Scientist: The target is the flagellar export chaperone FliS from Chryseomicrobium aureum: MYNASQIYQTNAVQTASPQELSLMLYNGCLKFIKLASRALEEKNIEQKHIHLVKAQAIITQFRITLDMDIPISKDLDALYMFINEKLIEANTTNNQETLALAEDLVRELRDTWKTMMTGTVTV

The starting minibinder has 85 residues: MKKEELKKALKKLEKKFENVSKAADEIIERFRKLAEKFVSTISDDEEKKKVEELFIRIPKHMVEILKDTLEGEKEEVKEELEELE

A model of the two together, with the target as the first chain:
Amino acid sequence: MYNASQIYQTNAVQTASPQELSLMLYNGCLKFIKLASRALEEKNIEQKHIHLVKAQAIITQFRITLDMDIPISKDLDALYMFINEKLIEANTTNNQETLALAEDLVRELRDTWKTMMTGTVTV
Amino acid sequence: MKKEELKKALKKLEKKFENVSKAADEIIERFRKLAEKFVSTISDDEEKKKVEELFIRIPKHMVEILKDTLEGEKEEVKEELEELE
């Protein structure tokens, strides 16, 4: 059995634990999706694109750092691929609903990981 | 005293395990509701099935990892207590 810290191969930043880094990246991804959603509402397609590329880069980082020897990692990789597909779809179609669903999914992942690291359930 | 600190840590871990166990169904249900929303935008039946299965497997496995992690931490604390006794 694995604990939460074993799911990702660590590339530790000097000042943050691997668990803290993961939460920072989830929060960053959510920030860029929210900024893209705001930009789309304002019909600023250029800024929406810039923010979504940054959100996709964070998801790609999660995929690259997965330890594929851990059983859940194959399912997580598939889920991250699905998220990126939805971000690309939202970006190419300017679909606010698709973007909102992608945001909800990233948020649920962040909240579940936060629960794993603190032992408390986020409601 | 170190012994009393370990006893307090064990009680805290037991409470965390109870909280996770009580919330497990809610976590699984939130992912299932998300799957329904995503599936409504998908026309291919095989893709729908893959999404539904993935959204079931992920939260169930994450809850299992949470519980196993807390049990492992509880065992570590219990072992330290036994060494002091």

Where do they meet?

Colleague: Two binder helices lie across a mostly helical target surface, where Leu79, Phe82, Leu105 and Met116 offer nonpolar contacts, flanked by acidic Asp75 and Glu108. The complexes are modeled, so structures and binding outcomes alike are predictions rather than measurements.

Scientist: With the starting binder as the baseline, would Leu54→Phe help or hurt the interaction?

Colleague: Hurt it badly, by prediction. Leu54, on the binder's second helix, fits against target Asp75, Ala78 and Leu79. The candidate has no reliable docked arrangement, perhaps because the ring crowds that spot.

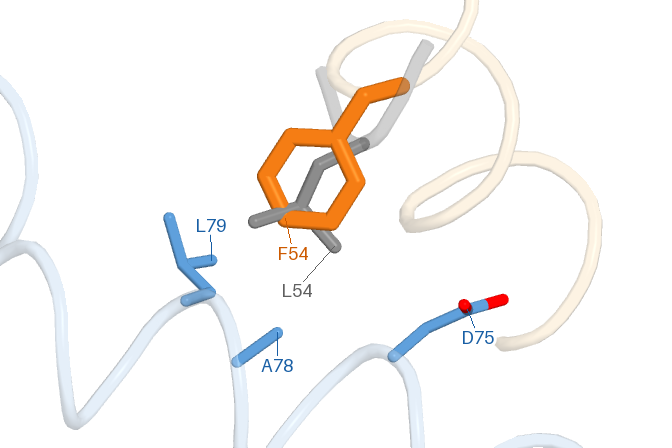
Leu54→Phe is shown with the old side chain gray, the new one orange, and target Asp75, Ala78 and Leu79 blue. In every panel, a dashed line is a polar contact in that particular model; the text goes by what most predictions agree on, which may be fewer bonds.

Scientist: Your verdict on Phe38→Val: a help, a hindrance, or neither?

Colleague: Neither, the prediction says. On the first helix, valine keeps target Phe82 and Leu101 but loses Lys86 and Leu105. A new salt bridge from binder Lys37 to target Asp104 may compensate.

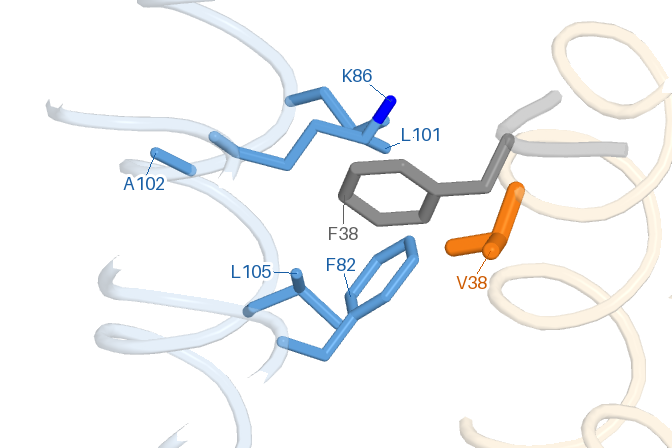
Phe38→Val is shown with target Phe82, Lys86, Leu101, Ala102 and Leu105.

Scientist: After Ile42→Met, does it bind more or less avidly?

Colleague: More avidly, as modeled, and this becomes the baseline. Neither side chain at this loop position steadily touches the target, and binder Arg57 loses its packing against target Asp75, so the contacts don't explain the gain.

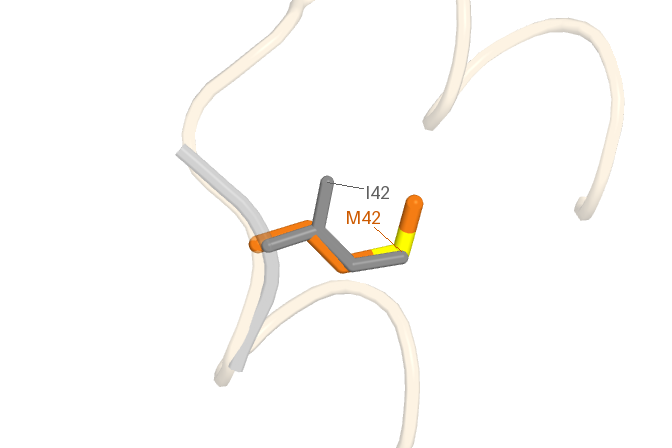
Ile42→Met is shown with no target residue close enough to draw.

Scientist: Is the Leu66→Arg candidate a weaker or stronger partner?

Colleague: Far stronger, by prediction, so it joins Met42 in the baseline. On the second helix, leucine rests against target Thr115 and Met116. Arginine still lies against Met116 and also hydrogen-bonds to its backbone, so a long stem with a polar tip plausibly suits this helix end. Binder Val20 and Ile27 gain packing too, while Ala23 and Ile65 lose some.

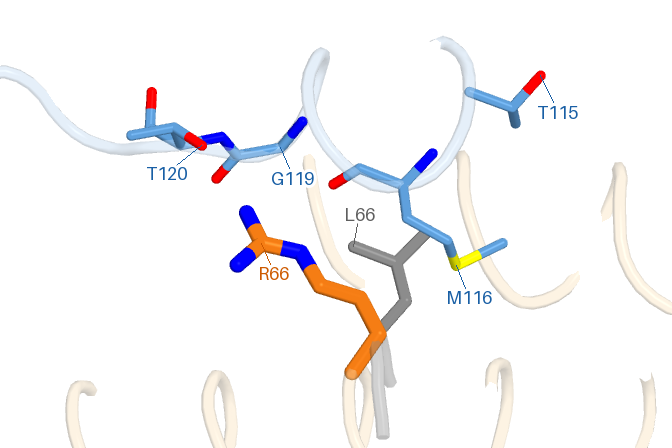
Leu66→Arg is shown with target Thr115, Met116, Gly119 and Thr120.

Scientist: Would Leu34→Tyr tighten or loosen the grip?

Colleague: It is expected to loosen it greatly. Leu34, on the first helix, nestles against target Asp104, Leu105 and Glu108. With tyrosine, the binder cannot be placed confidently, which suggests a poor fit for the larger, hydroxyl-tipped ring.

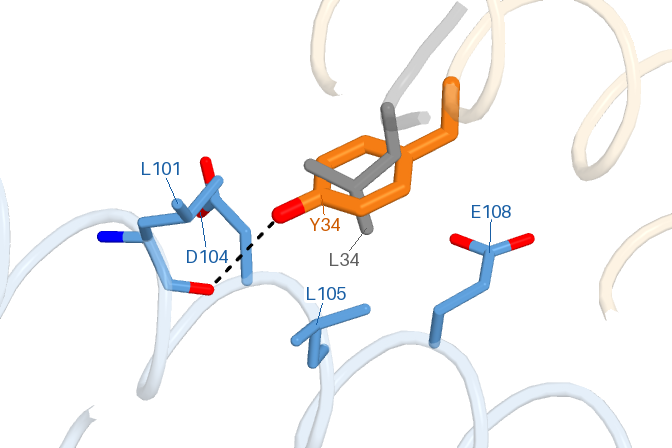
Leu34→Tyr is shown with target Leu101, Asp104, Leu105 and Glu108.

Scientist: Would Arg57→His help or hurt?

Colleague: Neither, really, as computed. Arginine on the second helix forms a salt bridge with target Asp75, which histidine only grazes. That charge pair seems dispensable, perhaps because water competes for both partners.

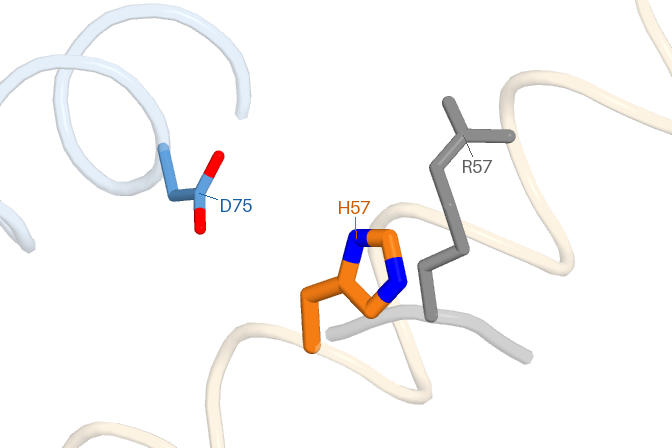
Arg57→His is shown with target Asp75.

Scientist: What is your verdict on Ile27→Gln + Phe31→His + Leu54→Phe?

Colleague: A large predicted hindrance, with no convincing complex. On the baseline's first helix, Ile27 meets target Thr112 and Thr115, and Phe31 meets Glu108, Leu109 and Thr112. Polar replacements may spoil that packing, but Leu54→Phe is already damaging alone in the starting design, so blame can't be apportioned.

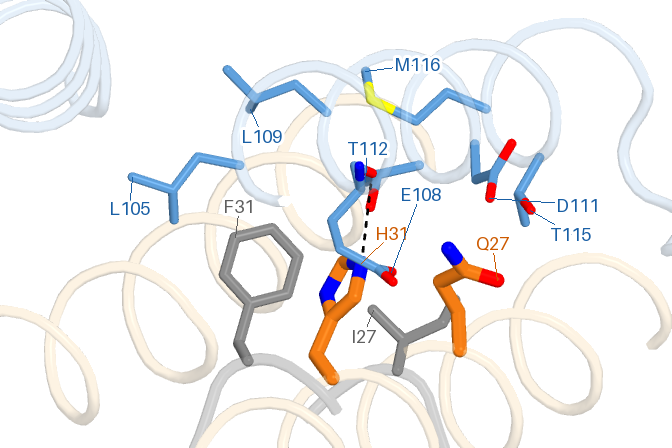
Ile27→Gln + Phe31→His is shown with target residues including Glu108, Leu109, Thr112 and Thr115.

Scientist: After Ile27→Leu + Lys37→Pro + Arg57→Tyr, is binding more or less avid?

Colleague: Much less, the prediction suggests. The original residues touch target Thr112 and Thr115, Leu101, and Asp75, respectively, while the candidate's placement is uncertain. Proline lacks the backbone hydrogen a helix relies on and could disrupt the first helix, though its effect isn't isolated.

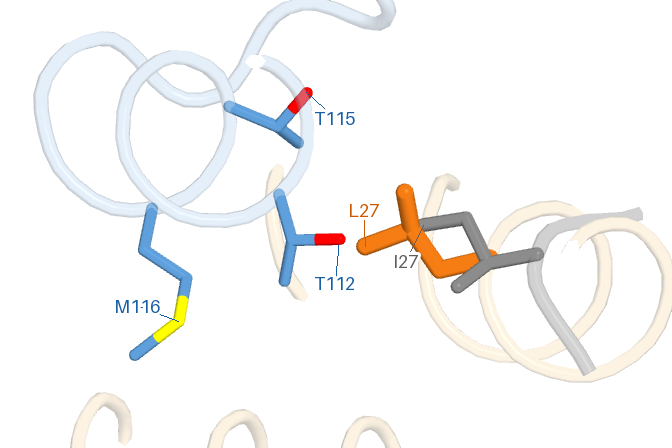
Ile27→Leu is shown with target Thr112, Thr115 and Met116.

Scientist: Does Lys16→Gln + His61→Gly + Ile65→Trp make a weaker or stronger partner?

Colleague: Stronger, as modeled, and all three enter the baseline. On the second helix, Ile65 touches target Ile72, whereas tryptophan spreads over Ile70, Trp113 and Met117. Glycine gives up histidine's packing against target Pro71 and Ile72, and binder position 16 only skims the target either way. The broad ring may cover more nonpolar surface, with glycine making room, but no single substitution can be credited.

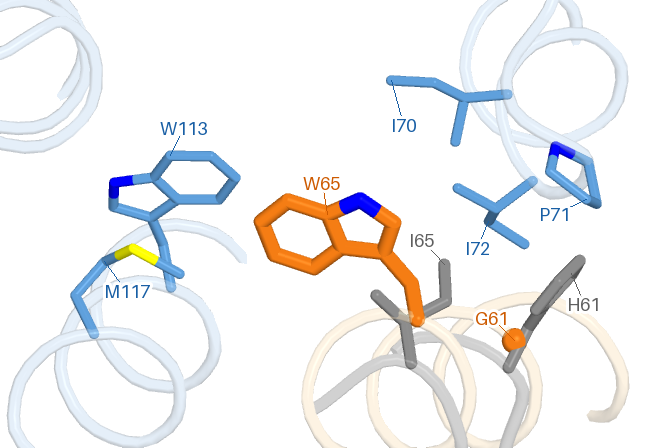
Ile65→Trp + His61→Gly is shown with target Ile70, Pro71, Ile72, Trp113 and Met117.

Scientist: Would Thr69→Glu tighten or loosen the grip?

Colleague: Likely neither, by prediction. Threonine on the second helix has no lasting target contact, and glutamate merely brushes target Met117, so the position looks peripheral.

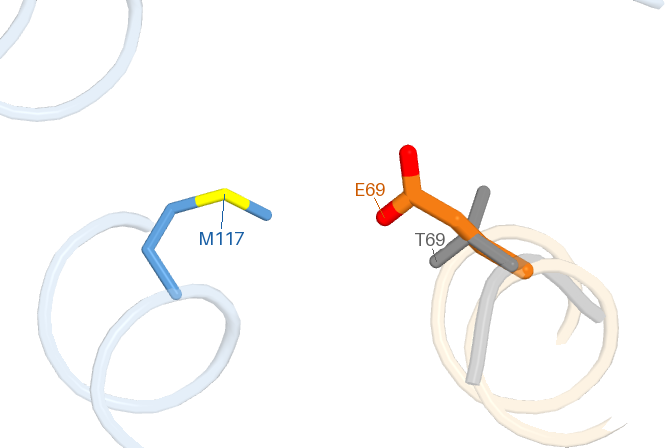
Thr69→Glu is shown with target Met117.

Scientist: Would Met42→Glu help or hurt?

Colleague: Neither, as computed. In the current baseline, the loop methionine does reach target Phe82. Glutamate loses that contact at no clear cost, suggesting that it contributes little here. Methionine stays.

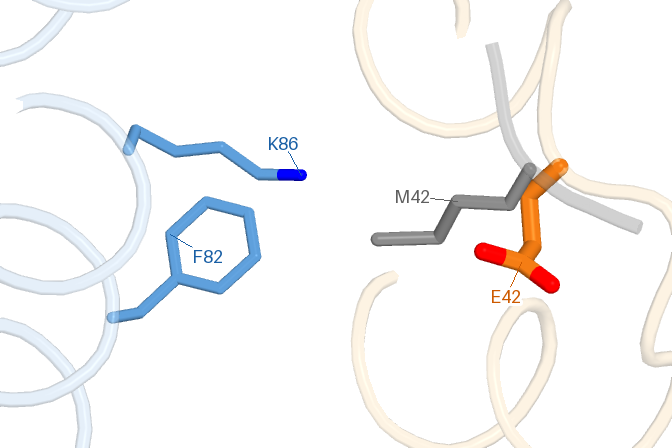
Met42→Glu is shown with target Phe82 and Lys86.

Scientist: Is Arg30→Gly a help, a hindrance, or neither?

Colleague: Neither is expected. The first helix loses arginine's packing and salt bridge with target Glu108, and binder Ile27 slips off target Thr115. This charge pair also seems to carry little weight.

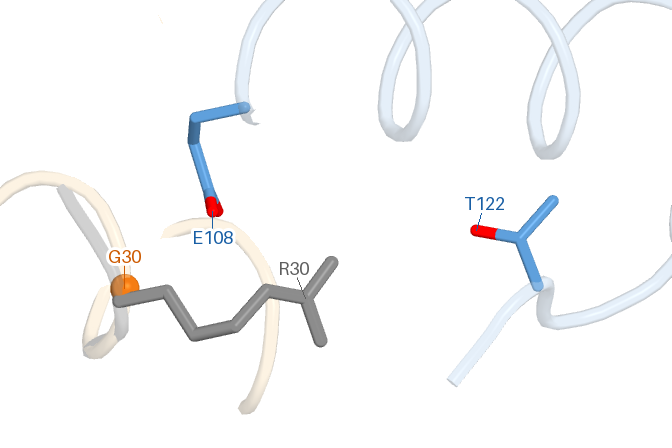
Arg30→Gly is shown with target Glu108 and Thr122.

Scientist: After Arg57→Thr, does it bind more or less avidly?

Colleague: Predicted binding looks unchanged. A hydrogen bond replaces the salt bridge to target Asp75. As with histidine, a full positive charge appears unnecessary here.

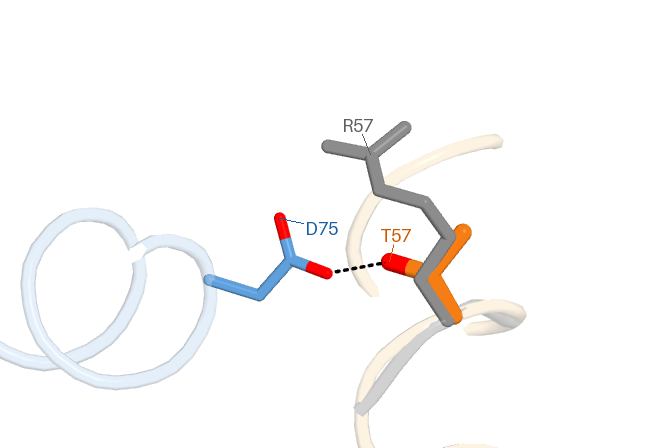
Arg57→Thr is shown with target Asp75.

Scientist: On the current baseline, is Phe38→Val a weaker or stronger partner?

Colleague: Again neither, as modeled. Valine retains only target Phe82, and binder Val51, Leu54 and Phe55 each lose some packing. The salt bridge from binder Lys37 to target Asp104 reappears, possibly offsetting this.

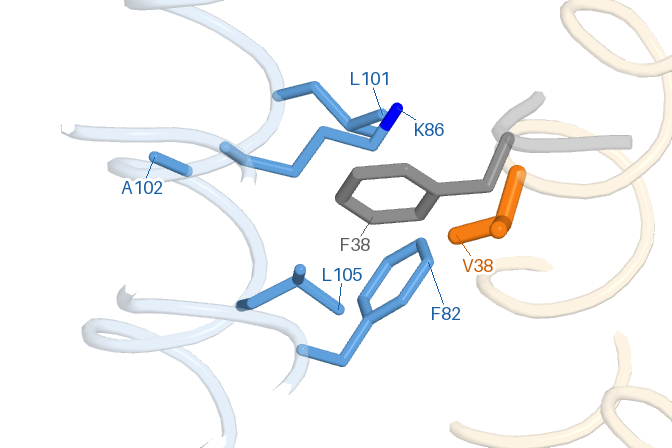
Phe38→Val is shown with target Phe82, Lys86, Leu101, Ala102 and Leu105.

Scientist: Would Leu54→Phe + Phe55→Leu + Thr69→Glu tighten or loosen the grip?

Colleague: Loosen it, by prediction. Binder Phe54 now lies against target Ala78, Leu79 and Phe82. Its neighbor at 55 keeps target Leu105 but loses Leu79 and Phe82, and binder Glu69 makes no steady contact. The smaller Leu55 may make room for the ring without restoring the original fit.

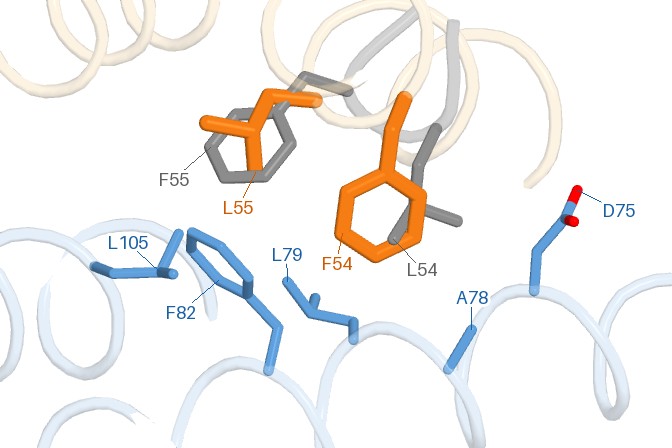
Leu54→Phe + Phe55→Leu is shown with target Asp75, Ala78, Leu79, Phe82 and Leu105.

Scientist: Would Phe55→Lys help or hurt?

Colleague: It is predicted to hurt severely. Phenylalanine spans target Leu79, Phe82 and Leu105, while lysine holds none of them. A charged tip probably suits this oily patch poorly, and new contacts along the binder's first helix don't make up the loss.

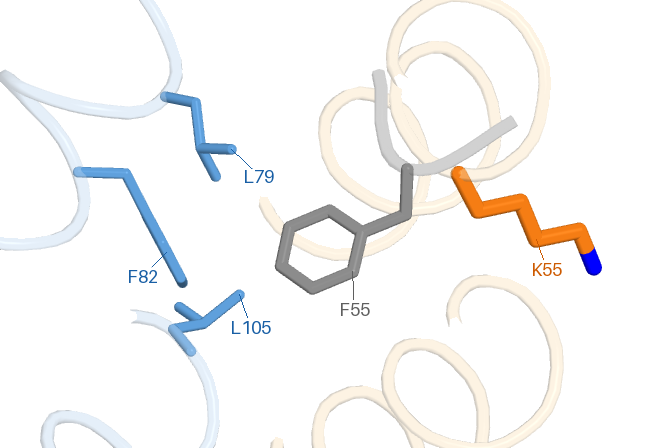
Phe55→Lys is shown with target Leu79, Phe82 and Leu105.

Scientist: Your verdict on Ile27→Thr?

Colleague: Neither help nor hindrance, as computed. Threonine keeps target Thr112 and loses Thr115. It branches near the backbone like isoleucine, which may preserve enough of the fit.

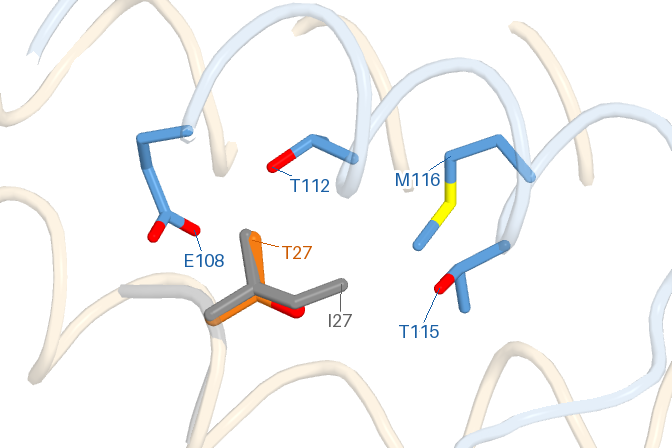
Ile27→Thr is shown with target Glu108, Thr112, Thr115 and Met116.

Scientist: Which design is best overall?

Colleague: The one carrying Lys16→Gln + Ile42→Met + His61→Gly + Ile65→Trp + Leu66→Arg, predicted to bind far better than the start: MKKEELKKALKKLEKQFENVSKAADEIIERFRKLAEKFVSTMSDDEEKKKVEELFIRIPKGMVEWRKDTLEGEKEEVKEELEELE

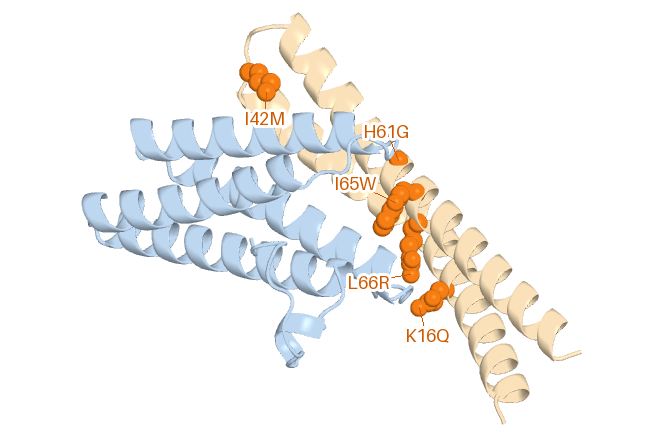
The final complex shows the target pale blue, the binder pale orange, and side chains that differ from the start as orange spheres.

Scientist: So what does this target want from a binder?

Colleague: The predictions favor a closely fitted nonpolar center, with binder Leu34, Leu54 and Phe55 covering target Leu79, Phe82 and Leu105. Further along, they favor arginine at binder position 66, which in the final design hydrogen-bonds to the backbone of target Met116 and Met117. They also favor binder Trp65 against target Ile70, Trp113 and Met117, at least alongside binder Gly61 and Gln16. Methionine is preferred to isoleucine at binder position 42 for unclear reasons, and glutamate later does about as well.

Taken singly, the salt bridges from binder Arg30 and Arg57 look optional, and the smaller Val38 and Thr27 are tolerated. The predictions argue against tyrosine at 34, phenylalanine at 54 and lysine at 55, and, less certainly, against proline within the first helix or making 27 and 31 polar together.